# Reading the interface of a minibinder against HslV

The target is HslV, a subunit of an ATP-dependent protease from Escherichia coli.

Target sequence: TTIVSVRRNGHVVIAGDGQATLGNTVMKGNVKKVRRLYNDKVIAGFAGGTADAFTLFELFERKLEMHQGHLVKAAVELAKDWRTDRMLRKLEALLAVADETASLIITGNGDVVQPENDLIAIGSGGPYAQAAARALLENTELSAREIAEKALDIAGDICIYTNHFHTIEELSYKA

Starting binder, 75 residues: DPEDRFYREFEEIFKERTELFARYYGIKDPSKFKVKLRFKDGVLDLDVYLEGNPALAERFKRWIEDLFEAFEEDQ

Structure prediction before any mutation:
Amino acid sequence: TTIVSVRRNGHVVIAGDGQATLGNTVMKGNVKKVRRLYNDKVIAGFAGGTADAFTLFELFERKLEMHQGHLVKAAVELAKDWRTDRMLRKLEALLAVADETASLIITGNGDVVQPENDLIAIGSGGPYAQAAARALLENTELSAREIAEKALDIAGDICIYTNHFHTIEELSYKA
Amino acid sequence: DPEDRFYREFEEIFKERTELFARYYGIKDPSKFKVKLRFKDGVLDLDVYLEGNPALAERFKRWIEDLFEAFEEDQ
């Protein structure tokens, strides 16, 4: 799995591959690992089990509703519930979430992280996508979307748990 | 039987997710939230009733349907 998020020039993108793997066996190649939440104002991606992630996304959407779309407040409360709730602490995933104001990683250990330069890269292929995206951000004028796509392709060439099926969601906002 | 195990595992997930949903959406009276899960020819059939809030019942139904599809993909 590779999930990458890039922010540039009033655009934020989350992009992910499609591979689901059980051990060393590819089980599916077209999993949609990225979706829109909260009336299309939040984009989200996951690494880990699909069913676990979909549970967490519904709960996150509810937290967003409770906090009038405030991304950080919703993320912190979800992370707290996820770490402490008996039903939730079993769920194994990493979440990447973004809106026009912030890009965050949410973990089941209670962590909410805003990465440097708003670059998110998670999953087994995350390090490869991070290196590629960072190099492209620092050395090119490519759009956030172009960078995310190229970083995923590179990660798919290197990571045996990452394929070349892409799901991409993008928000455009006033810079 | 692997098929029986598959449906039993989802039924356990369904029960847990029903409780989570009720808690998160403030459904405090369980008698007002009625759910029935069935499987017909490998297809999920879910009846959901929530007194006074049919829109939230539809949200729950859609969520469980998506969850089952994801569960099938994870198997």

The binder meets the target with two helices. Helix 1, bearing binder residues E16 to Y25, lies across the target's T55–K63 helical stretch and reaches its D81–K90 region. Helix 2, bearing binder residues R59 to D74, runs along the target from E65 to T50 and reaches K28 on a strand.

All structures and binding effects here are computed, and only experiments could confirm them. Each trial mutates the template, meaning the best design so far. Mutated residues always belong to the binder, and their partners to the target.

## Trial 1

Is R23→Q/Y25→F/W63→M predicted to bind better, worse or equally well? R23 forms a salt bridge with D85, Y25 hydrogen-bonds to E58 and packs on R62, and W63 rests on T55 and E58.

Result: Worse, with no reliable pose. Losing the charge facing D85 and the hydroxyl facing E58 could both matter. The starting design remains the template.

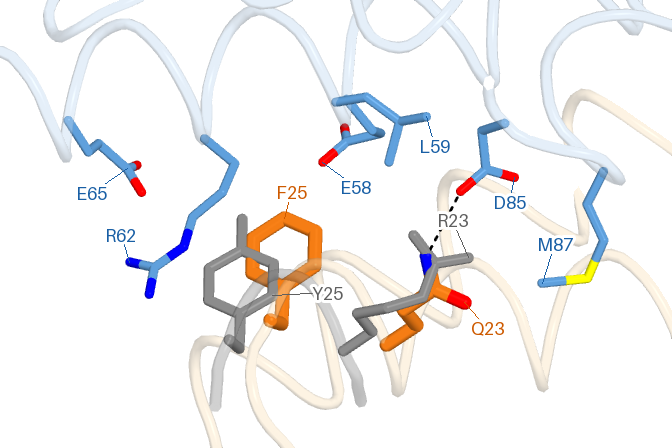
Y25→F and R23→Q near target E58, R62 and D85, with old side chains gray, new ones orange and target residues blue. Only one of the repeated predictions is pictured each time, with dashes for its possible hydrogen bonds; the discussion ignores those that don't recur across predictions.

## Trial 2

Would R17→K/L20→D be preferred over the template? R17 packs against T55 and hydrogen-bonds to it, while L20 touches L88.

Result: No, the template is predicted to bind far better, and the variant has no dependable placement. Aspartate probably pays to shed water beside the nonpolar L88, though the lysine may contribute.

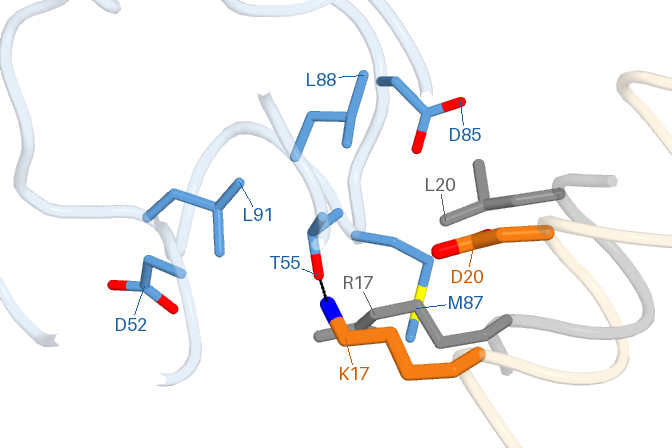
L20→D and R17→K near target T55, M87 and L88.

## Trial 3

Does R59→Y/L67→Y weaken or strengthen the modelled grip? R59 pairs with the acidic E58 and E65, and L67 sits on A51 and F54.

Result: It weakens it greatly, leaving the pose uncertain. Tyrosine cannot replace arginine's salt bridges, and a large ring at 67 may crowd the target helix.

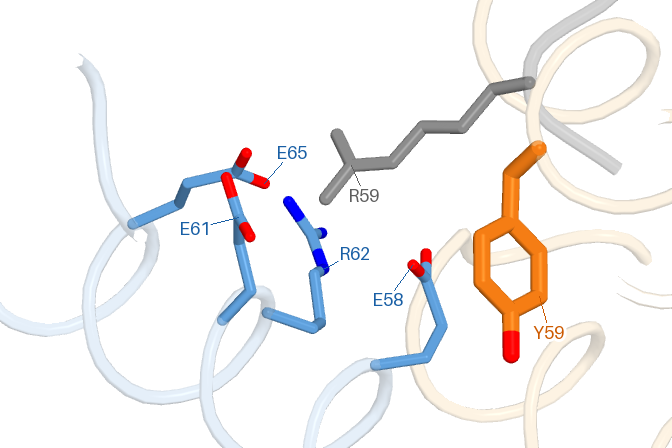
R59→Y, overlaid on the template's pose, near target E58 and E65.

## Trial 4

Is Y24→V/W63→R/D74→Y better, worse or equivalent? Y24 packs on L59, R62 and K63, with a hydrogen bond to D81 and a backbone one to R62. W63 covers T55 and E58. D74 hydrogen-bonds to T50 and the backbone of T50 and A51.

Result: A far worse predicted binder, with no trustworthy pose. Contacts all along the interface change together, so no single mutation can be blamed.

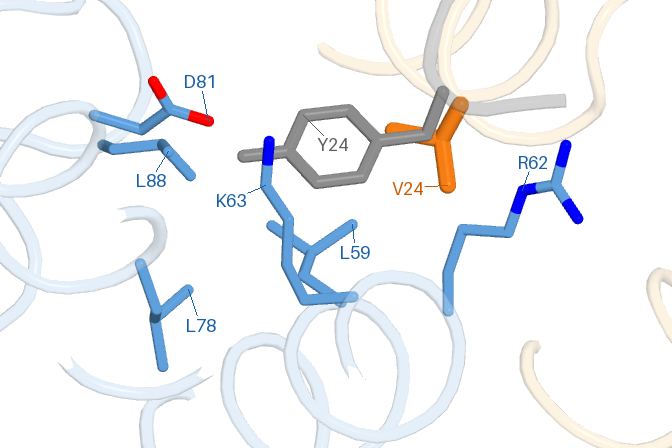
Y24→V, overlaid on the template's pose, near target L59, R62, K63 and D81.

## Trial 5

Would R17→Y/Y25→V engage the target better than the template? R17 bonds to T55, and Y25 contacts E58 and R62.

Result: No, predicted binding is much poorer, and no clear pose emerges. Valine has neither tyrosine's reach nor its hydroxyl, and a rigid ring at 17 may be a poor substitute for flexible arginine.

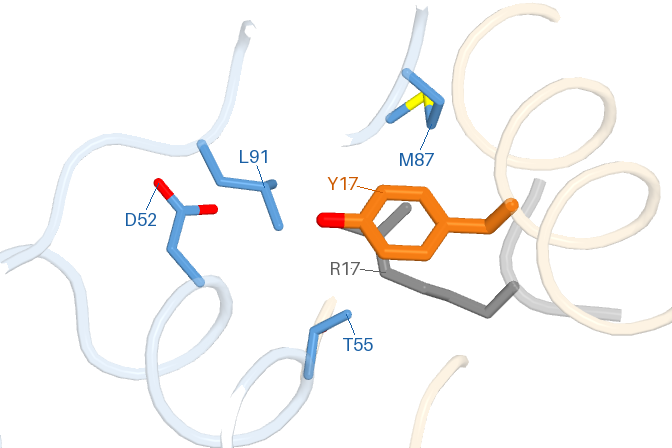
R17→Y near target D52 and T55.

## Trial 6

Does E19→G/Y24→F loosen or tighten the hold? E19 packs on M87, and Y24 lies against L59, R62 and K63 while bonding to D81.

Result: It loosens the predicted hold. G19 makes no lasting contact. F24 packs on L59, K63, D81 and L88 and keeps the backbone bond to R62, but cannot hydrogen-bond to D81. Binder E16 trades its K90 salt bridge for packing on M87. The lost polar contacts may explain the drop, as may glycine's tendency to destabilize helices.

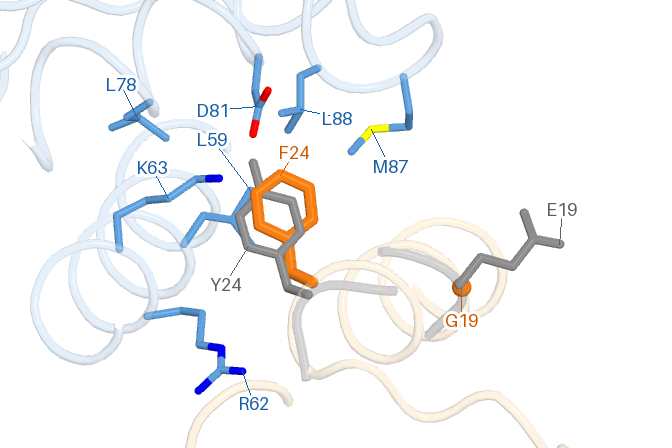
Y24→F and E19→G near target L59, K63, D81 and M87.

## Trial 7

How does L20→Y/Y24→F/D66→E compare with the template? L20 meets L88, Y24 bonds to D81, and D66 only grazes R35 and F54.

Result: It is predicted to bind far worse and cannot be placed reliably. The loss exceeds that in trial 6, which shares F24, so crowding by Y20 is a plausible cause, though E66 is not ruled out.

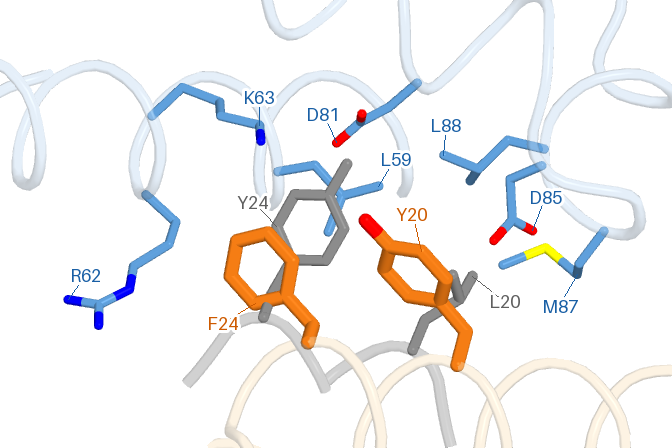
Y24→F and L20→Y near target D81, M87 and L88.

## Trial 8

Would R17→Q/Y24→I/L67→A be the preferred design? R17 contacts T55, Y24 spans L59, R62, K63 and D81, and L67 touches A51 and F54.

Result: No, the template is expected to bind far better. The variant's pose is unresolved. Each replacement is smaller, so the binder may lose too much contact surface, along with the hydroxyl facing D81.

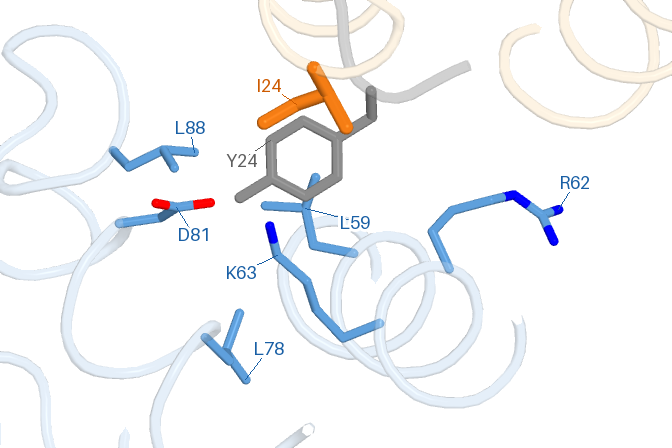
Y24→I near target L59, R62, K63 and D81.

## Trial 9

Does E19→R/Y24→N/E73→A weaken or strengthen binding? E19 rests on M87, Y24 reaches from L59 to D81, and E73 packs on K28 and forms a salt bridge with it.

Result: It weakens predicted binding. R19 only brushes M87. N24 retains L59 and R62 but loses K63 and D81, and A73 touches K28 without a salt bridge. Binder E69 now pairs with K28, and binder F21 packs on E58. These gains apparently fail to cover the losses.

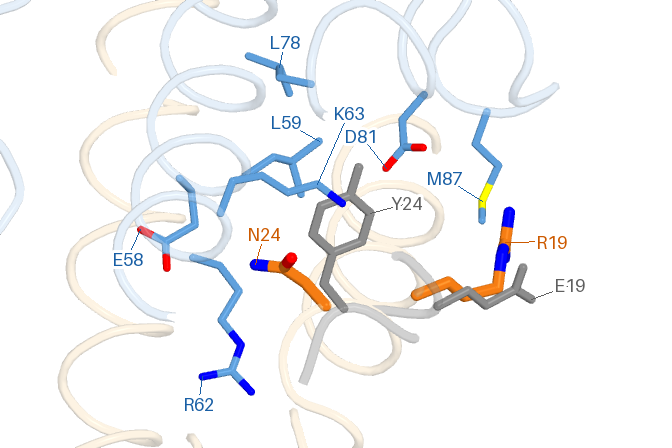
Y24→N and E19→R near target L59, R62, D81 and M87.

## Trial 10

Is W63→F/D66→L/L67→V better, worse or equivalent? W63 packs on T55 and E58, D66 skims R35 and F54, and L67 packs on A51 and F54.

Result: A better predicted binder, which becomes the template. F63 keeps both partners, L66 still only skims R35 and F54, and V67 lightly touches A51 and T55. Binder F21 gains packing on E58. Smaller side chains at 63 and 67 may help the helices settle, and leucine may suit F54 better than aspartate does, but their effects cannot be separated.

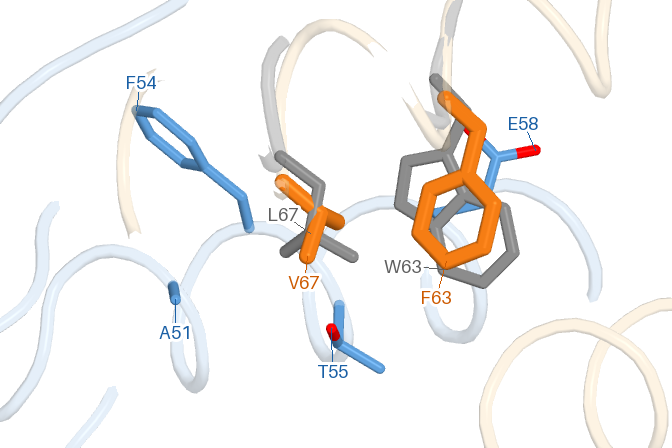
W63→F and L67→V near target A51, F54, T55 and E58.

## Trial 11

Would R23→K/Y24→F/F63→Y be favored over the new template? R23 pairs with D85, Y24 bonds to D81 and now also packs on L88, and F63 lies on T55 and E58.

Result: No, predicted binding falls sharply, and the pose is uncertain. Even conservative swaps alter hydrogen bonding: lysine lacks arginine's broad donor group, F24 lacks a hydroxyl, and Y63 adds one that may not fit.

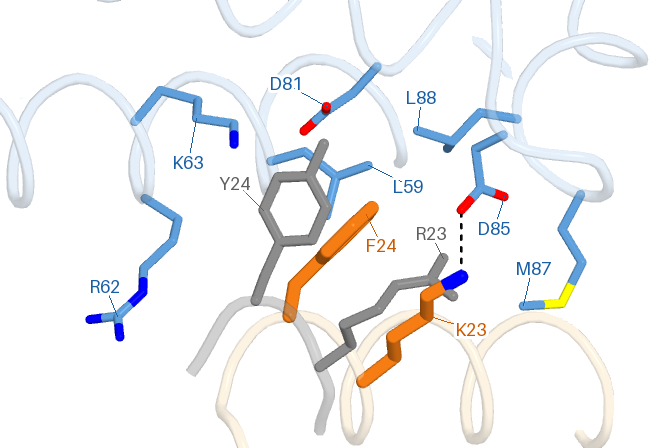
Y24→F and R23→K near target D81, D85 and L88.

## Trial 12

Does Y24→D/Y25→H/R59→Y weaken or strengthen the grip? Y24 bonds to D81, Y25 bonds to E58, and R59 bridges E58 and E65.

Result: The predicted grip is much weaker, with no convincing pose. Adding a negative charge near D81 while removing a positive one near E58 and E65 probably suits this acidic surface badly.

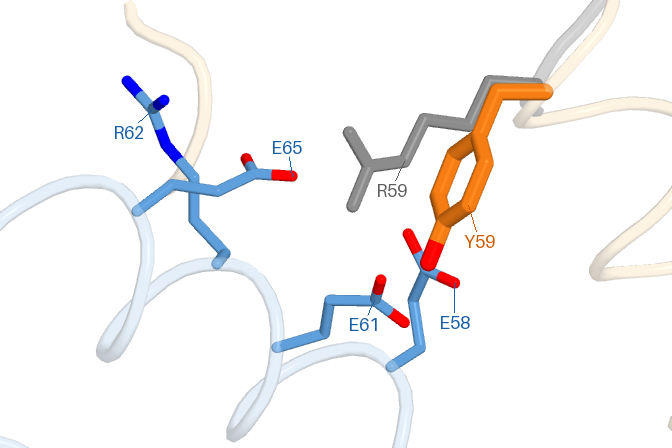
R59→Y, overlaid on the template's pose, near target E58, E61 and E65.

## Trial 13

Is A70→G better, worse or equivalent? A70 packs against T50, A51 and F54, at the start of a target helix.

Result: A better predicted binder, and the mutation is carried forward. G70 itself makes only faint contact with those residues. However, binder E69 gains a salt bridge with R35, E73 packs on V31, and D74 packs on G49. Removing the methyl group probably lets helix 2 approach more closely, outweighing glycine's usual cost in a helix.

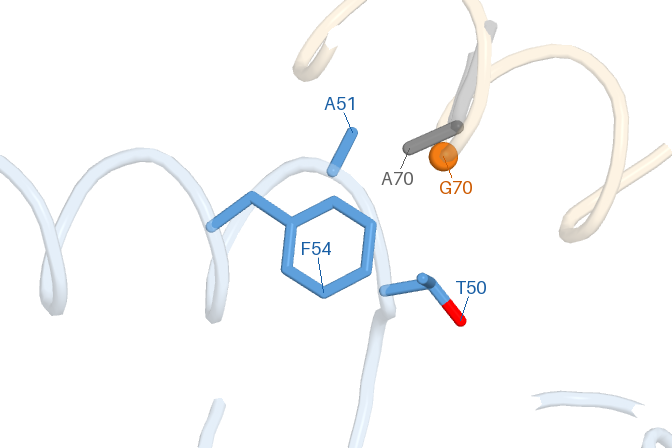
A70→G near target T50, A51 and F54.

## Trial 14

Would E16→Y/Y25→R/R59→I be preferred to the template? E16 packs on M87 and pairs with K90, Y25 contacts E58 and R62, and R59 pairs with E58 and E65.

Result: No, the template is predicted to bind far better, and the variant lacks a credible pose. The charges serving those salt bridges disappear, and R25 may be repelled by the target's R62.

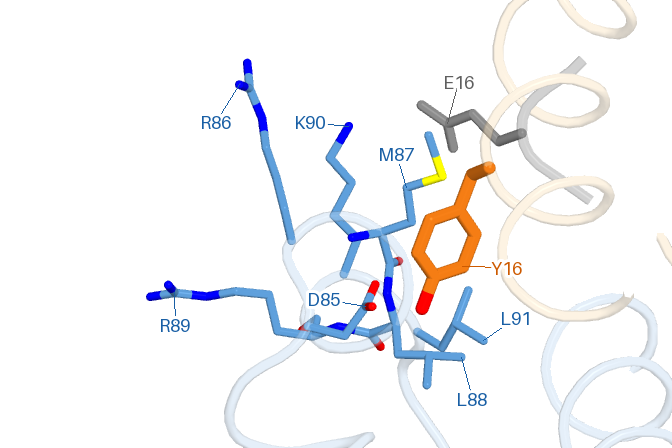
E16→Y, overlaid on the template's pose, near target M87 and K90.

## Trial 15

Does L20→H weaken or strengthen the hold? L20 packs against the nonpolar M87 and L88.

Result: It greatly weakens the predicted hold. H20 keeps both partners, adds L59 and hydrogen-bonds to the M87 backbone, so lost contacts do not explain the decline. Burying a polar ring among greasy side chains likely costs more than the new bond repays.

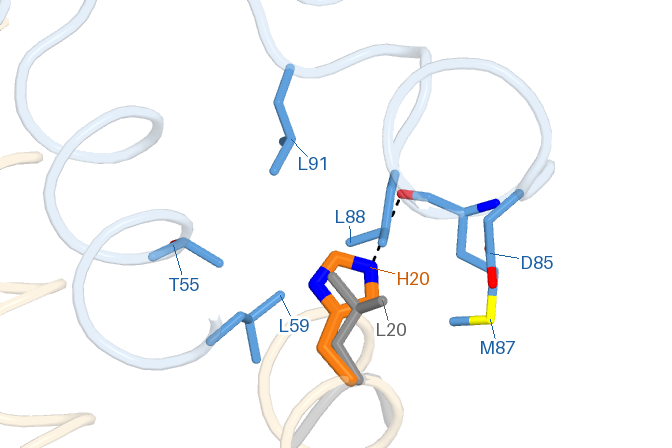
L20→H near target L59, M87 and L88.

## Trial 16

Is F71→H/E73→A better, worse or equivalent? F71 grazes A51, while E73 packs on K28 and V31 and forms a salt bridge with K28.

Result: A better predicted binder, and both mutations join the template. H71 still only grazes A51, and A73 leaves K28 and V31 to pack on T50. The salt bridge appears dispensable here, but the contacts do not clearly explain the gain. E73→A also appears in the weaker variant of trial 9, and neither trial isolates it.

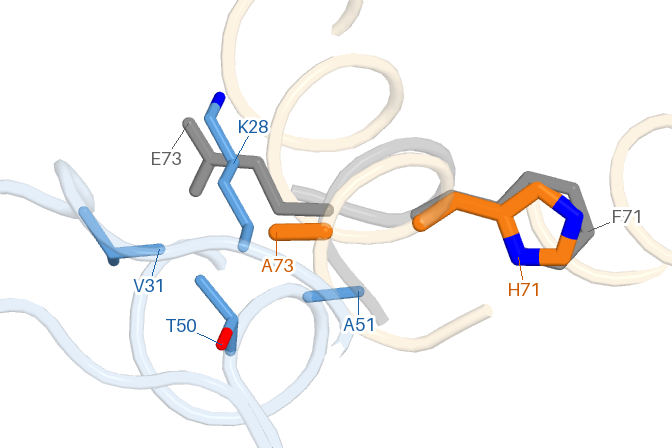
E73→A and F71→H near target K28, V31, T50 and A51.

## Trial 17

Would L20→N/R23→L engage the target better than the template? L20 packs on M87 and L88, and R23 pairs with D85.

Result: No, predicted binding is far worse, so the template stands. The pose shifts, N20 only brushes T55, L59, M87, L88 and L91, L23 loses the salt bridge, and binder Y24 stops packing on R62. A polar group on a nonpolar patch and a nonpolar one beside an acid are both likely mismatches.

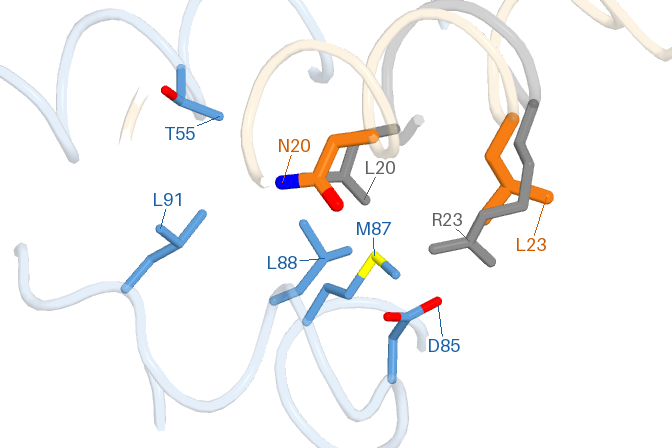
L20→N and R23→L near target D85, M87 and L88.

## What HslV wants from a binder

The best design comes from trial 16 and carries W63→F/D66→L/L67→V/A70→G/F71→H/E73→A, all in helix 2. It has a confidently modelled interface and is predicted to bind far better than the start.

Final sequence: DPEDRFYREFEEIFKERTELFARYYGIKDPSKFKVKLRFKDGVLDLDVYLEGNPALAERFKRFIELVFEGHEADQ

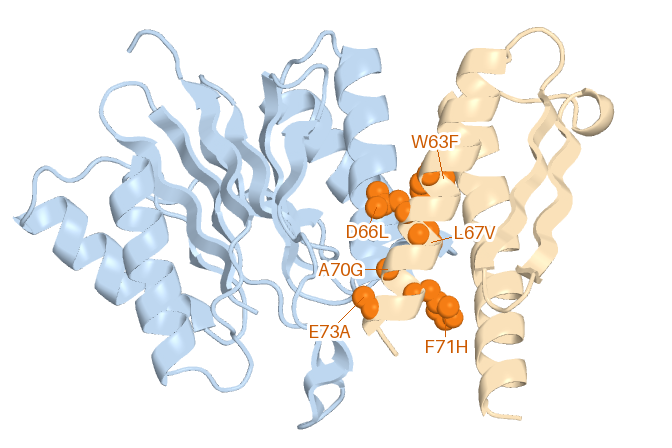
The final complex, with the target pale blue, the binder pale orange and side chains that differ from the start as orange spheres.

On helix 1, the predictions favor leucine at 20 against target M87 and L88. They also favor tyrosines at 24 and 25, combining ring packing with hydrogen bonds to D81 and E58. Complementary charges surround this center: binder R17, R23 and R59 meet target D52, D85 and E58/E65, while binder E16 and E19 meet K90 and R86. Apart from position 20, this evidence comes from combined mutations.

On helix 2, the predictions favor a close fit: phenylalanine at 63 over T55 and E58, leucine at 66 against R35 and F54, and small residues at 67, 70 and 73, with glycine at 70 the best supported. Binder D74 hydrogen-bonds to the target's helix start at T50 and A51.

The models argue against polar or bulky replacements for L20, removing the tyrosine hydroxyls, neutralizing the arginines that face acids, and crowding the surface around A51 and F54.